User: The target is a four helix bundle protein from a Planctomycetota bacterium.

Target sequence: MTPARDRCGGLGRSHTTMARFTRLDVWQEARTMLRMVSDATRGMRAEGDLKSQMRRAAISVASNIAEGAERGSDAEFKRFLAIARASNAEVEAQATIAGDLRCLAQADSDRLVRQCDRIGRMLNRLMAAMAPPG

Starting minibinder: MDEEEDDEEEEFKKALLKSKSFRSAVKTAVPKNIDKGIKYAEKRANDSKLSKDKRLYFKVLLAVLKKKKKKLQ

Structure prediction before any mutation:
């Protein structure tokens, strides 16, 4: 009994179809985070490029998870996940900065930070489940 | 500190330094607010309430900003 729950891959389509990265819970959470960043930053002034920095970092999280999942080896996948992990830390830091600067409401900053923390734990678990690169 | 953590830390730093978003954040901080950026990054890098990855982000930012400040002088 394998309840079709690749827990790392998540909300999994039942059988067969291989849009590989779309079956990863962490990719779905990264999509959610990108939407949250887009919404939270919509009203931000373009001061100091913080808006574009946050959006770019959020895109990088999702795209690197997806690109890594399309690679042919765990070692390559893990390298892309490391990039996603660093980009996720960027979003988390930038949300903190934006809250401190009052460019975002503290509640929006806190929600983004919690989402980034969730993604970070998922990335760590996924990377730990794979062979070392090399 | 164990060897695996050091390797993960180095990969994290490497990815961050190559990031377009990170490079943009550094450029934004340099012209007018570099001392404020350094102070803020130092405070956050030492904040034990932050996640390990977030502290590491600010440690990398701090090192880069200090190096840039030195070149501006």
């Amino acid at each position: 009994m394998t309840p079709a729950r690749d827990r790392c891959g998540g909300l999994g389509r039942s059988h067969t179809t291989m849009a590989r990265f779309t079956r990863l819970d962490v990719w779905q959470e990264a999509r959610t985070m990108l939407r949250m960043v887009s919404d939270a930053t919509r009203g931000m002034r373009a001061e100091g490029d913080l808006k574009s920095q946050m959006r770019r970092a959020a895109i990088s999280v999702a795209s690197n998870i997806a690109e890594g999942a399309e690679r042919g080896s765990d070692a390559e996948f893990k390298r892309f996940l490391a990039i996603a992990r660093a980009s996720n830390a960027e979003v988390e830091a930038q949300a903190t900065i934006a809250g401190d600067l009052r460019c975002l409401a503290q509640a929006d900053s806190d929600r983004l930070v919690r989402q980034c923390d969730r993604i970070g734990r998922m990335l760590n678990r996924l990377m730990a489940a794979m062979a070392p690169p090399g | 500190m164990d060897e695996e953590e050091d390797d993960e830390e180095e990969e994290f730093k490497k990815a961050l330094l190559k990031s377009k978003s990170f490079r943009s954040a550094v450029k934004t901080a340099v012209p007018k607010n570099i001392d404020k950026g350094i102070k803020y990054a130092e405070k956050r890098a030492n904040d034990s309430k932050l996640s390990k990855d977030k502290r590491l982000y600010f440690k990398v930012l701090l090192a880069v900003l200090k190096k840039k400040k030195k070149k501006l002088q």

Advisor: All structures and binding effects here are computed predictions, not measurements.

User: The first variant has L16F and S24G. In the binder, L16 on helix 1 rests against target E90, and S24 on helix 2 against target Q53. What happens?

Advisor: It underperforms badly in silico, with no reliable binding pose. Phenylalanine may crowd the interface, or glycine may loosen helix 2, but their effects cannot be separated. The starting design remains the parent sequence.

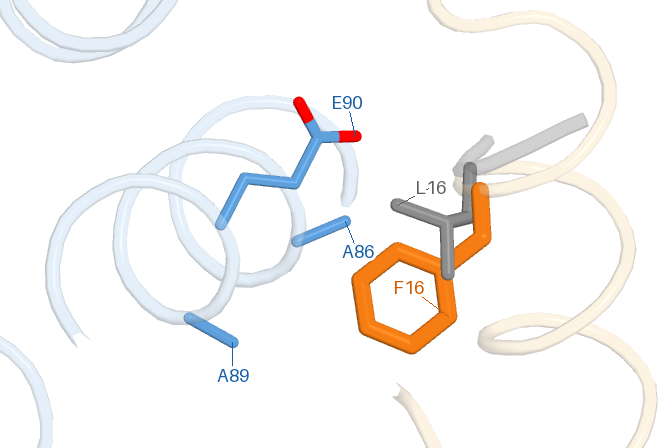
L16F near target A86, A89 and E90, with the old side chain gray, the new one orange and target residues blue. The close-ups each come from a single predicted structure, whose polar contacts are dashed; a bond that most other predictions lack is treated as absent in the text.

User: What if L16F is paired with S21G? Binder S21, on helix 2, hydrogen-bonds to target Q94 and the backbone of target Q53.

Advisor: Predicted affinity is far lower, and the binder's placement is uncertain. Glycine has no hydroxyl to make those bonds, though the shared L16F could account for both results.

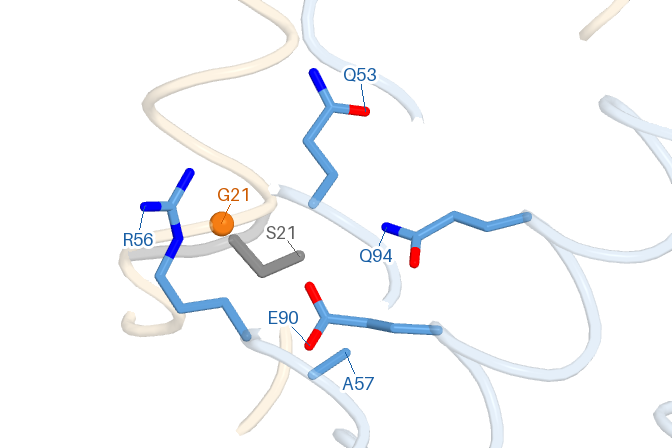
S21G, overlaid on the earlier pose, near target Q53, E90 and Q94.

User: Next are S19K, Y40F and D53W. The binder's loop residue S19 hydrogen-bonds to target E90. Its Y40, on helix 3, touches target I97 and hydrogen-bonds to target D100. Its D53, on helix 4, forms a salt bridge with target R85.

Advisor: The trio comes out far behind in the prediction, without a dependable pose. Each mutation removes a group that makes a polar contact, so any of them could contribute.

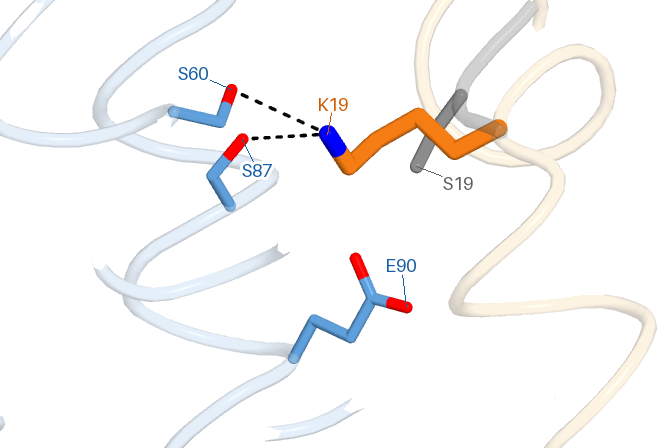
S19K near target S60, S87 and E90.

User: How about F12Y with R44E? Binder F12, on helix 1, lies against target R85, A86 and A89, while binder R44, on helix 3, pairs with target D100.

Advisor: This is computed to be strongly unfavorable, and no clear pose emerges. Glutamate probably repels D100, and tyrosine's hydroxyl may fit poorly against the target's alanines.

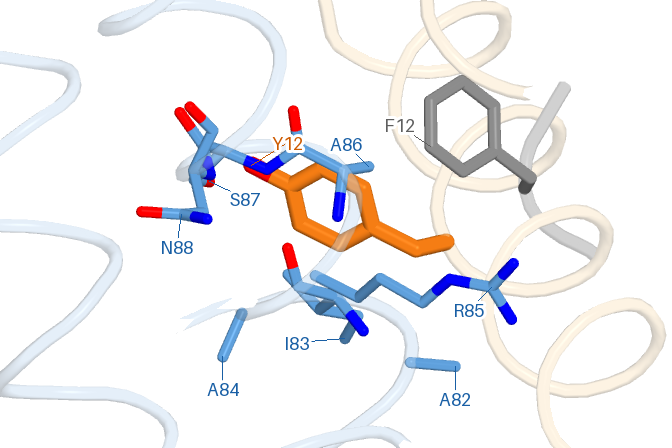
F12Y, overlaid on the earlier pose, near target A82, R85 and A86.

User: And Y57F alone? Binder Y57, on helix 4, sits against target E90 and A93.

Advisor: Predicted affinity is much lower, with no trustworthy pose. Only a hydroxyl is removed, which suggests that it matters in these partly polar surroundings, although no specific hydrogen bond explains the loss.

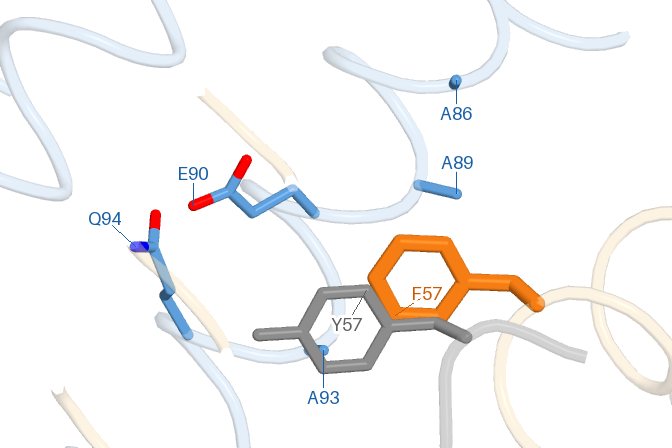
Y57F near target E90, A93 and Q94.

User: What does Y40H do, at the binder tyrosine that meets target I97 and D100?

Advisor: It underperforms by a wide margin in silico, leaving the pose unresolved. Histidine can hydrogen-bond, but it may be too short to reach D100 while also covering I97.

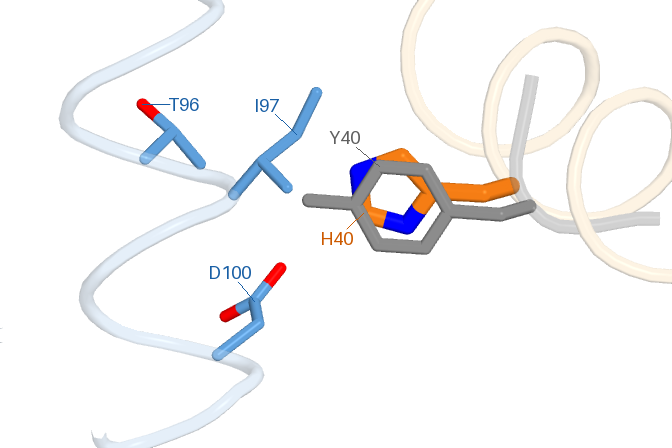
Y40H near target T96, I97 and D100.

User: What about Y57K, replacing the binder's ring beside target E90 and A93?

Advisor: It comes out far behind in the prediction, with no convincing placement. A positive charge might seem to suit E90, but a flexible lysine probably cannot replace tyrosine's ring and hydroxyl near A93.

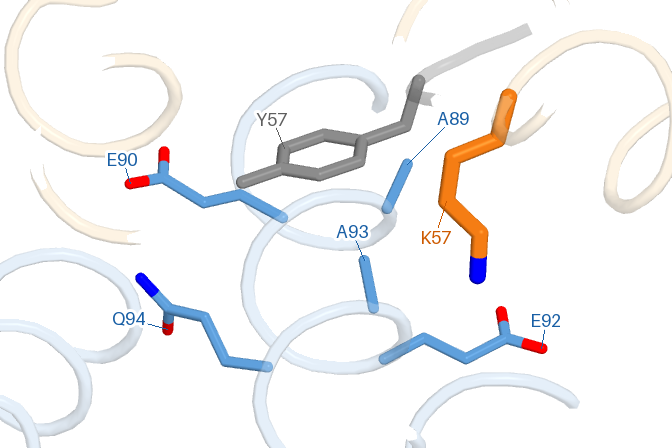
Y57K near target E90, E92 and A93.

User: How does A15G with F58I compare? Binder A15, on helix 1, touches target I83, and binder F58, on helix 4, covers target A93 and I97.

Advisor: The pair is computed to be very unfavorable, with no well-defined pose. Both mutations shrink nonpolar side chains, which probably weakens packing.

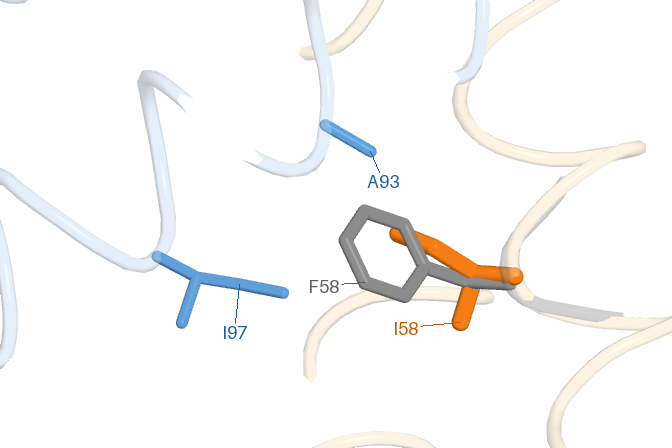
F58I, overlaid on the earlier pose, near target A93 and I97.

User: Now S21R and K54L. Binder S21 bonds to target Q53 and Q94. Binder K54, on helix 4, touches target A93, forms a salt bridge with target E92 and hydrogen-bonds to target T96.

Advisor: This variant outperforms the parent sequence in silico, and both mutations carry forward. R21 trades serine's bonds for a salt bridge with target E90 and a hydrogen bond to target S87, and lies along target Q53, R56 and A57. L54 stays against target E92 and A93 without lysine's polar bonds. Arginine's reach, leucine's nonpolar surface or both may be responsible.

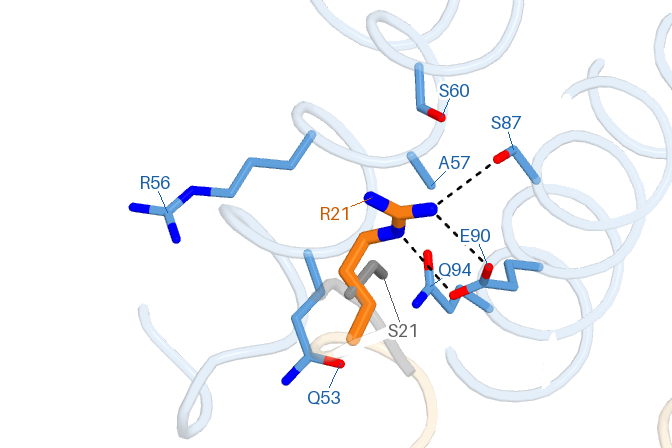
S21R near target Q53, R56, S87 and E90.

User: What does A15R do in the new parent sequence? Binder A15 touches target I83.

Advisor: Predicted affinity is far lower. R15 contacts target A82 instead, binder F12 and D53 stop packing against target R85, and binder S24 loses a hydrogen bond to target Q53. A long, charged side chain seems to disturb this nonpolar patch.

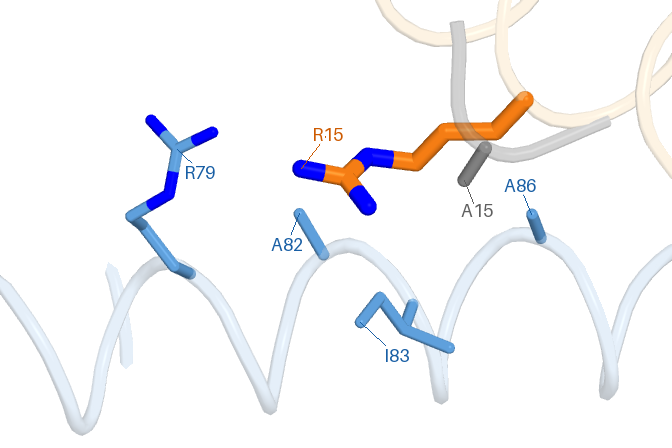
A15R near target R79, A82 and I83.

User: And F12L with F22Q? Binder F12 covers target R85, A86 and A89, while binder F22, on helix 2, only grazes target E90.

Advisor: The pair underperforms severely in silico and has no settled pose. Leucine may cover the alanines less fully, and glutamine may weaken the binder's own core.

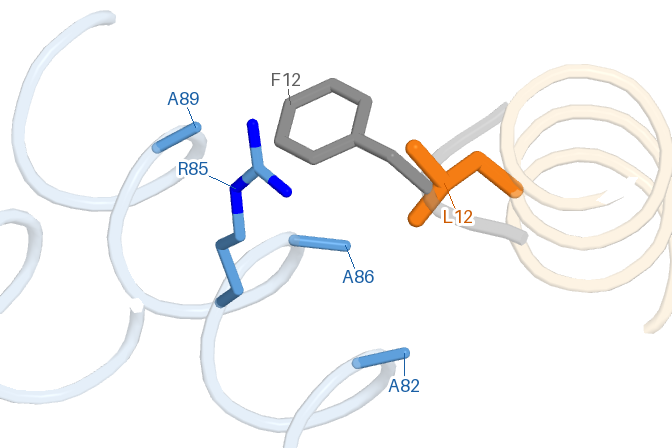
F12L, overlaid on the earlier pose, near target R85, A86 and A89.

User: What about A29L? Binder A29, on helix 2, has no consistent target contact.

Advisor: It comes out about level in the prediction and is not kept. L29 reaches target I97, but the extra contact apparently adds little, perhaps because binder Y40 and F58 already cover that residue.

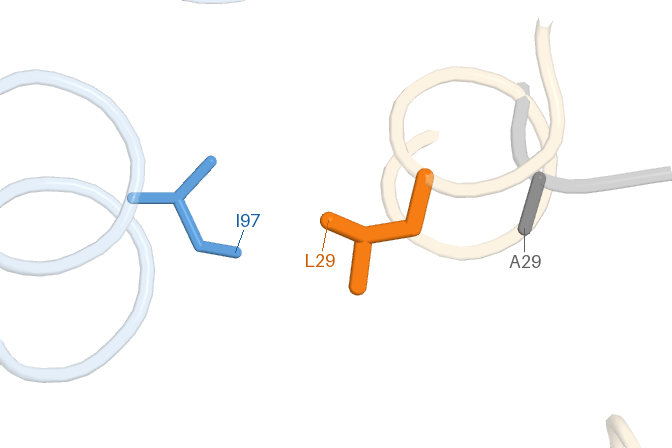
A29L near target I97.

User: Next is F12Y with Y57M. Binder F12 lies over target R85, A86 and A89, and binder Y57 over target A89, E90 and A93.

Advisor: This is computed to be highly unfavorable, and the pose is uncertain. Methionine lacks both tyrosine's ring and its hydroxyl, so the result fits the earlier losses at position 57, though F12Y may also contribute.

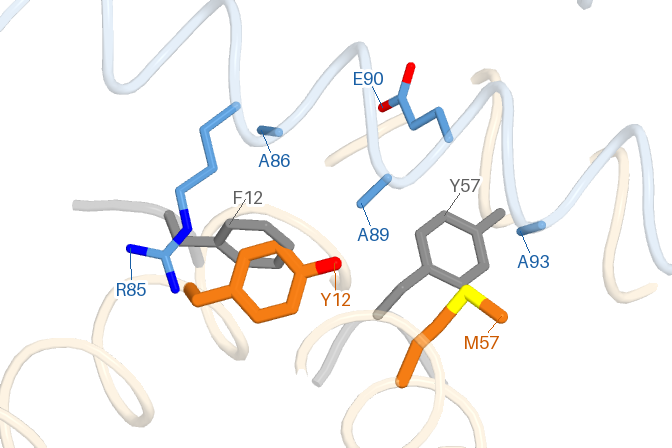
F12Y and Y57M near target A86, A89, E90 and A93.

User: How does Y57F fare in this parent sequence, where the tyrosine meets target A89, E90 and A93?

Advisor: It again comes out far behind in the prediction. F57 still touches target E90 and A93 but no longer A89. That small contact change hardly explains the drop, yet the hydroxyl appears important in both backgrounds.

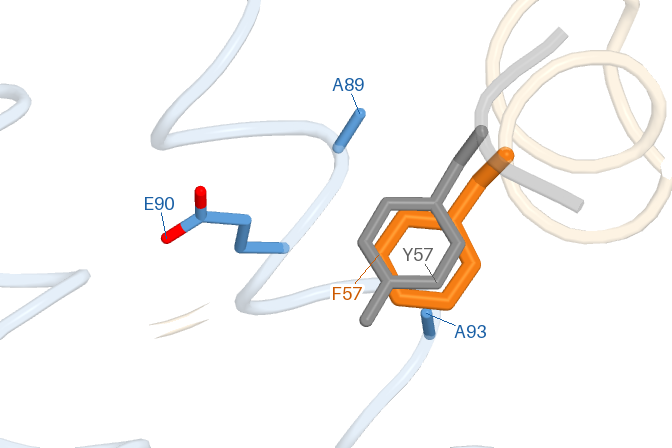
Y57F near target A89, E90 and A93.

User: And L54Y? Binder L54 rests on target E92 and A93.

Advisor: Predicted affinity is much lower. Y54 keeps both contacts and adds a hydrogen bond to target T96, while binder S24 loses its bond to target Q53. The bulkier ring may shift the binder enough to outweigh a local gain.

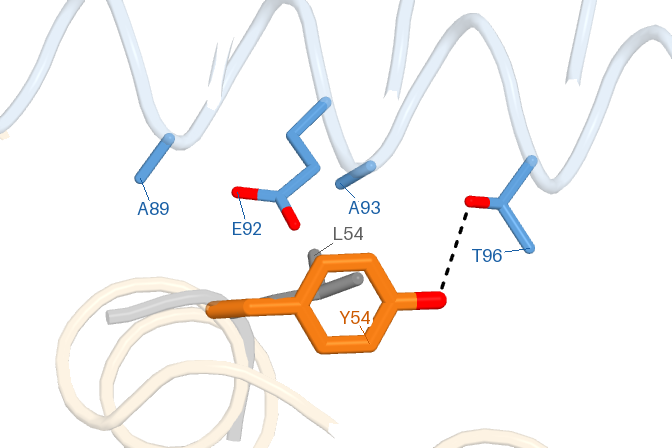
L54Y near target E92, A93 and T96.

User: Now A15I, R21T and D53N. Binder A15 touches target I83; binder R21 contacts target Q53, R56, A57, S87 and E90; and binder D53 pairs with target R85.

Advisor: The variant comes out ahead in the prediction and becomes the parent sequence. I15 spreads across target A82, I83 and A86. T21 sits against target Q53 and E90, N53 only brushes target R85, A89 and N124, and both positions lose their salt bridges. Elsewhere, binder T28 gains a hydrogen bond to target D49, and binder F12 loses contact with target R85. Fuller nonpolar packing by I15 is a plausible reason, but no variant isolates it.

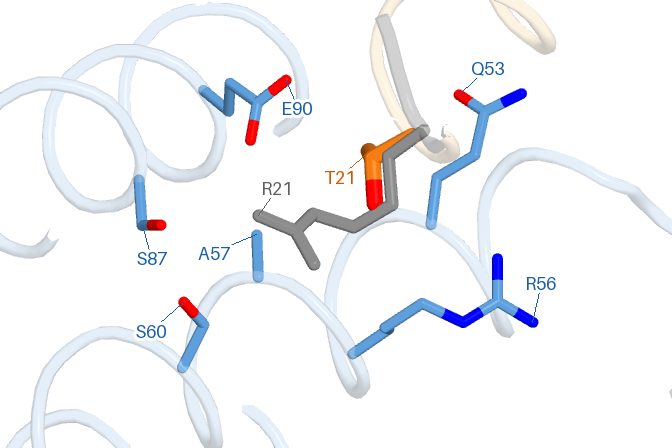
R21T near target Q53, R56, S87 and E90.

User: What about E8D, A25L and Y40R? Binder E8, on helix 1, pairs with target R85. Binder A25, on helix 2, lightly touches target Q53 and Q94, and binder Y40 meets target I97 and D100.

Advisor: The combination underperforms in silico. D8 keeps the salt bridge, L25 skims target L50, Q53 and I97, and R40 makes little contact with target D100. Binder T21 swaps packing for a hydrogen bond with target E90, and binder R44 gains contact with target T96. Losing tyrosine's packing and hydrogen bond is a likely cost, consistent with Y40H.

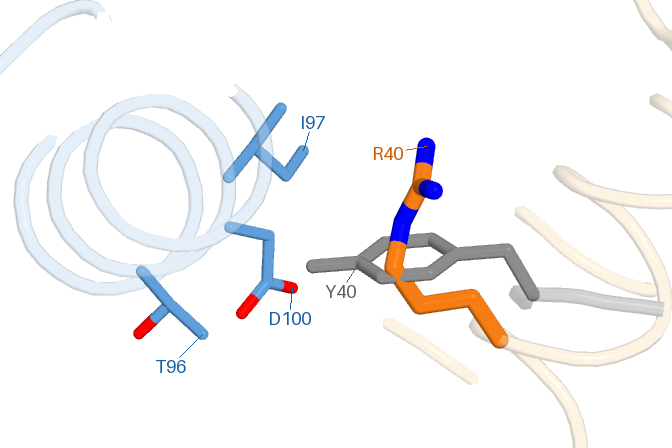
Y40R near target T96, I97 and D100.

User: And L16K with L54K? Binder L16 lies against target E90, and binder L54 against target E92 and A93.

Advisor: This is computed to be strongly unfavorable. The binder adopts a different pose, in which neither lysine holds a target contact. Since K54 is compatible with the starting pose, L16K is the likelier cause, though it is not tested alone.

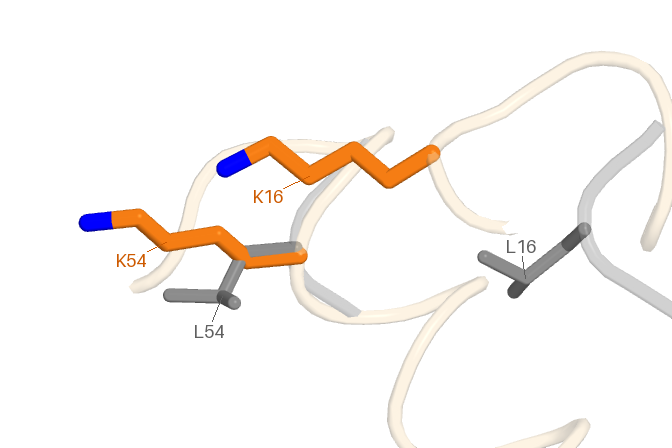
L54K and L16K, with the old binder overlaid on the new pose and no target residue close enough to draw.

User: What does P31K do? Binder P31, on helix 2, makes no lasting contact with the target.

Advisor: Predicted affinity is higher, and the mutation is kept. K31 has no stable target contact either, and binder T28 loses its bond to target D49, so the contacts do not explain the gain. Replacing proline may relax the helix, or the added charge may suit acidic residues on the target.

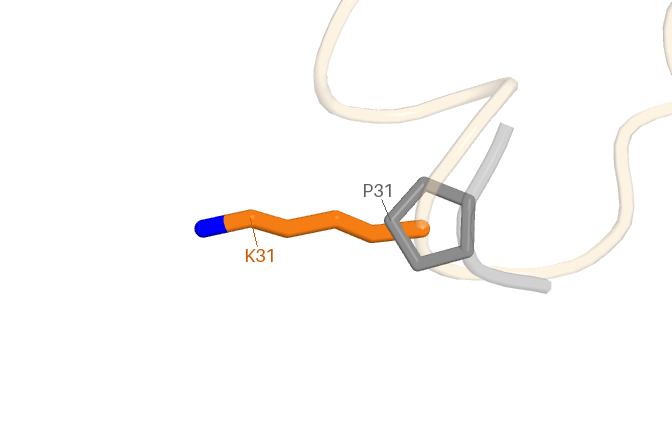
P31K, with no target residue close enough to draw.

User: Which design is best overall?

Advisor: The one carrying A15I, S21T, P31K, D53N and K54L relative to the start. It far outperforms the starting design in silico, and its interface is predicted with confidence.

Final sequence: MDEEEDDEEEEFKKILLKSKTFRSAVKTAVKKNIDKGIKYAEKRANDSKLSKNLRLYFKVLLAVLKKKKKKLQ

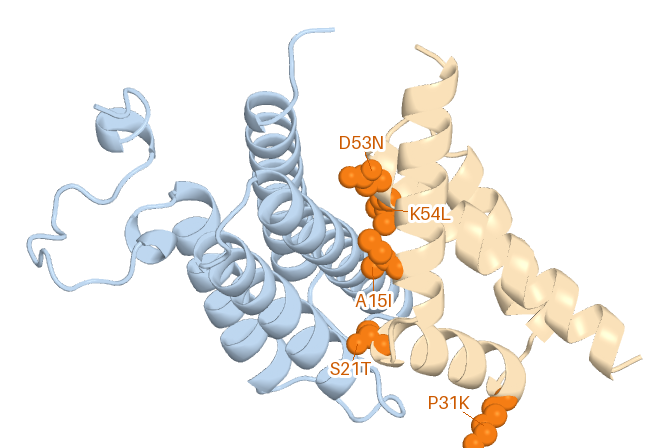
The final complex, with the target pale blue, the binder pale orange and side chains that differ from the start as orange spheres.

User: What does this target want from a binder?

Advisor: The predictions favor nonpolar and aromatic side chains along the target's alanine-rich helix. Binder I15 and F12 cover target A82, I83, A86 and A89, binder L54, Y57 and F58 surround target A93, and binder L16 rests against target E90. The clearest single-mutation evidence supports tyrosine at binder positions 40 and 57.

Polar partners flank that strip in the model. Binder Y40 and R44 engage target D100, binder S19 and the F22 backbone bond to target E90, and binder S51 bonds to target E92. Binder E8 and K32 form salt bridges with target R85 and E47, respectively. Binder position 21 accommodates serine, arginine or threonine, and lysine is preferred to proline at 31.

The predictions disfavor replacing either tyrosine, putting arginine at 15 or enlarging L54 to tyrosine. Combined mutations also argue, less directly, against glycine in the interface helices, an acidic residue at 44, and changes to F12 or L16.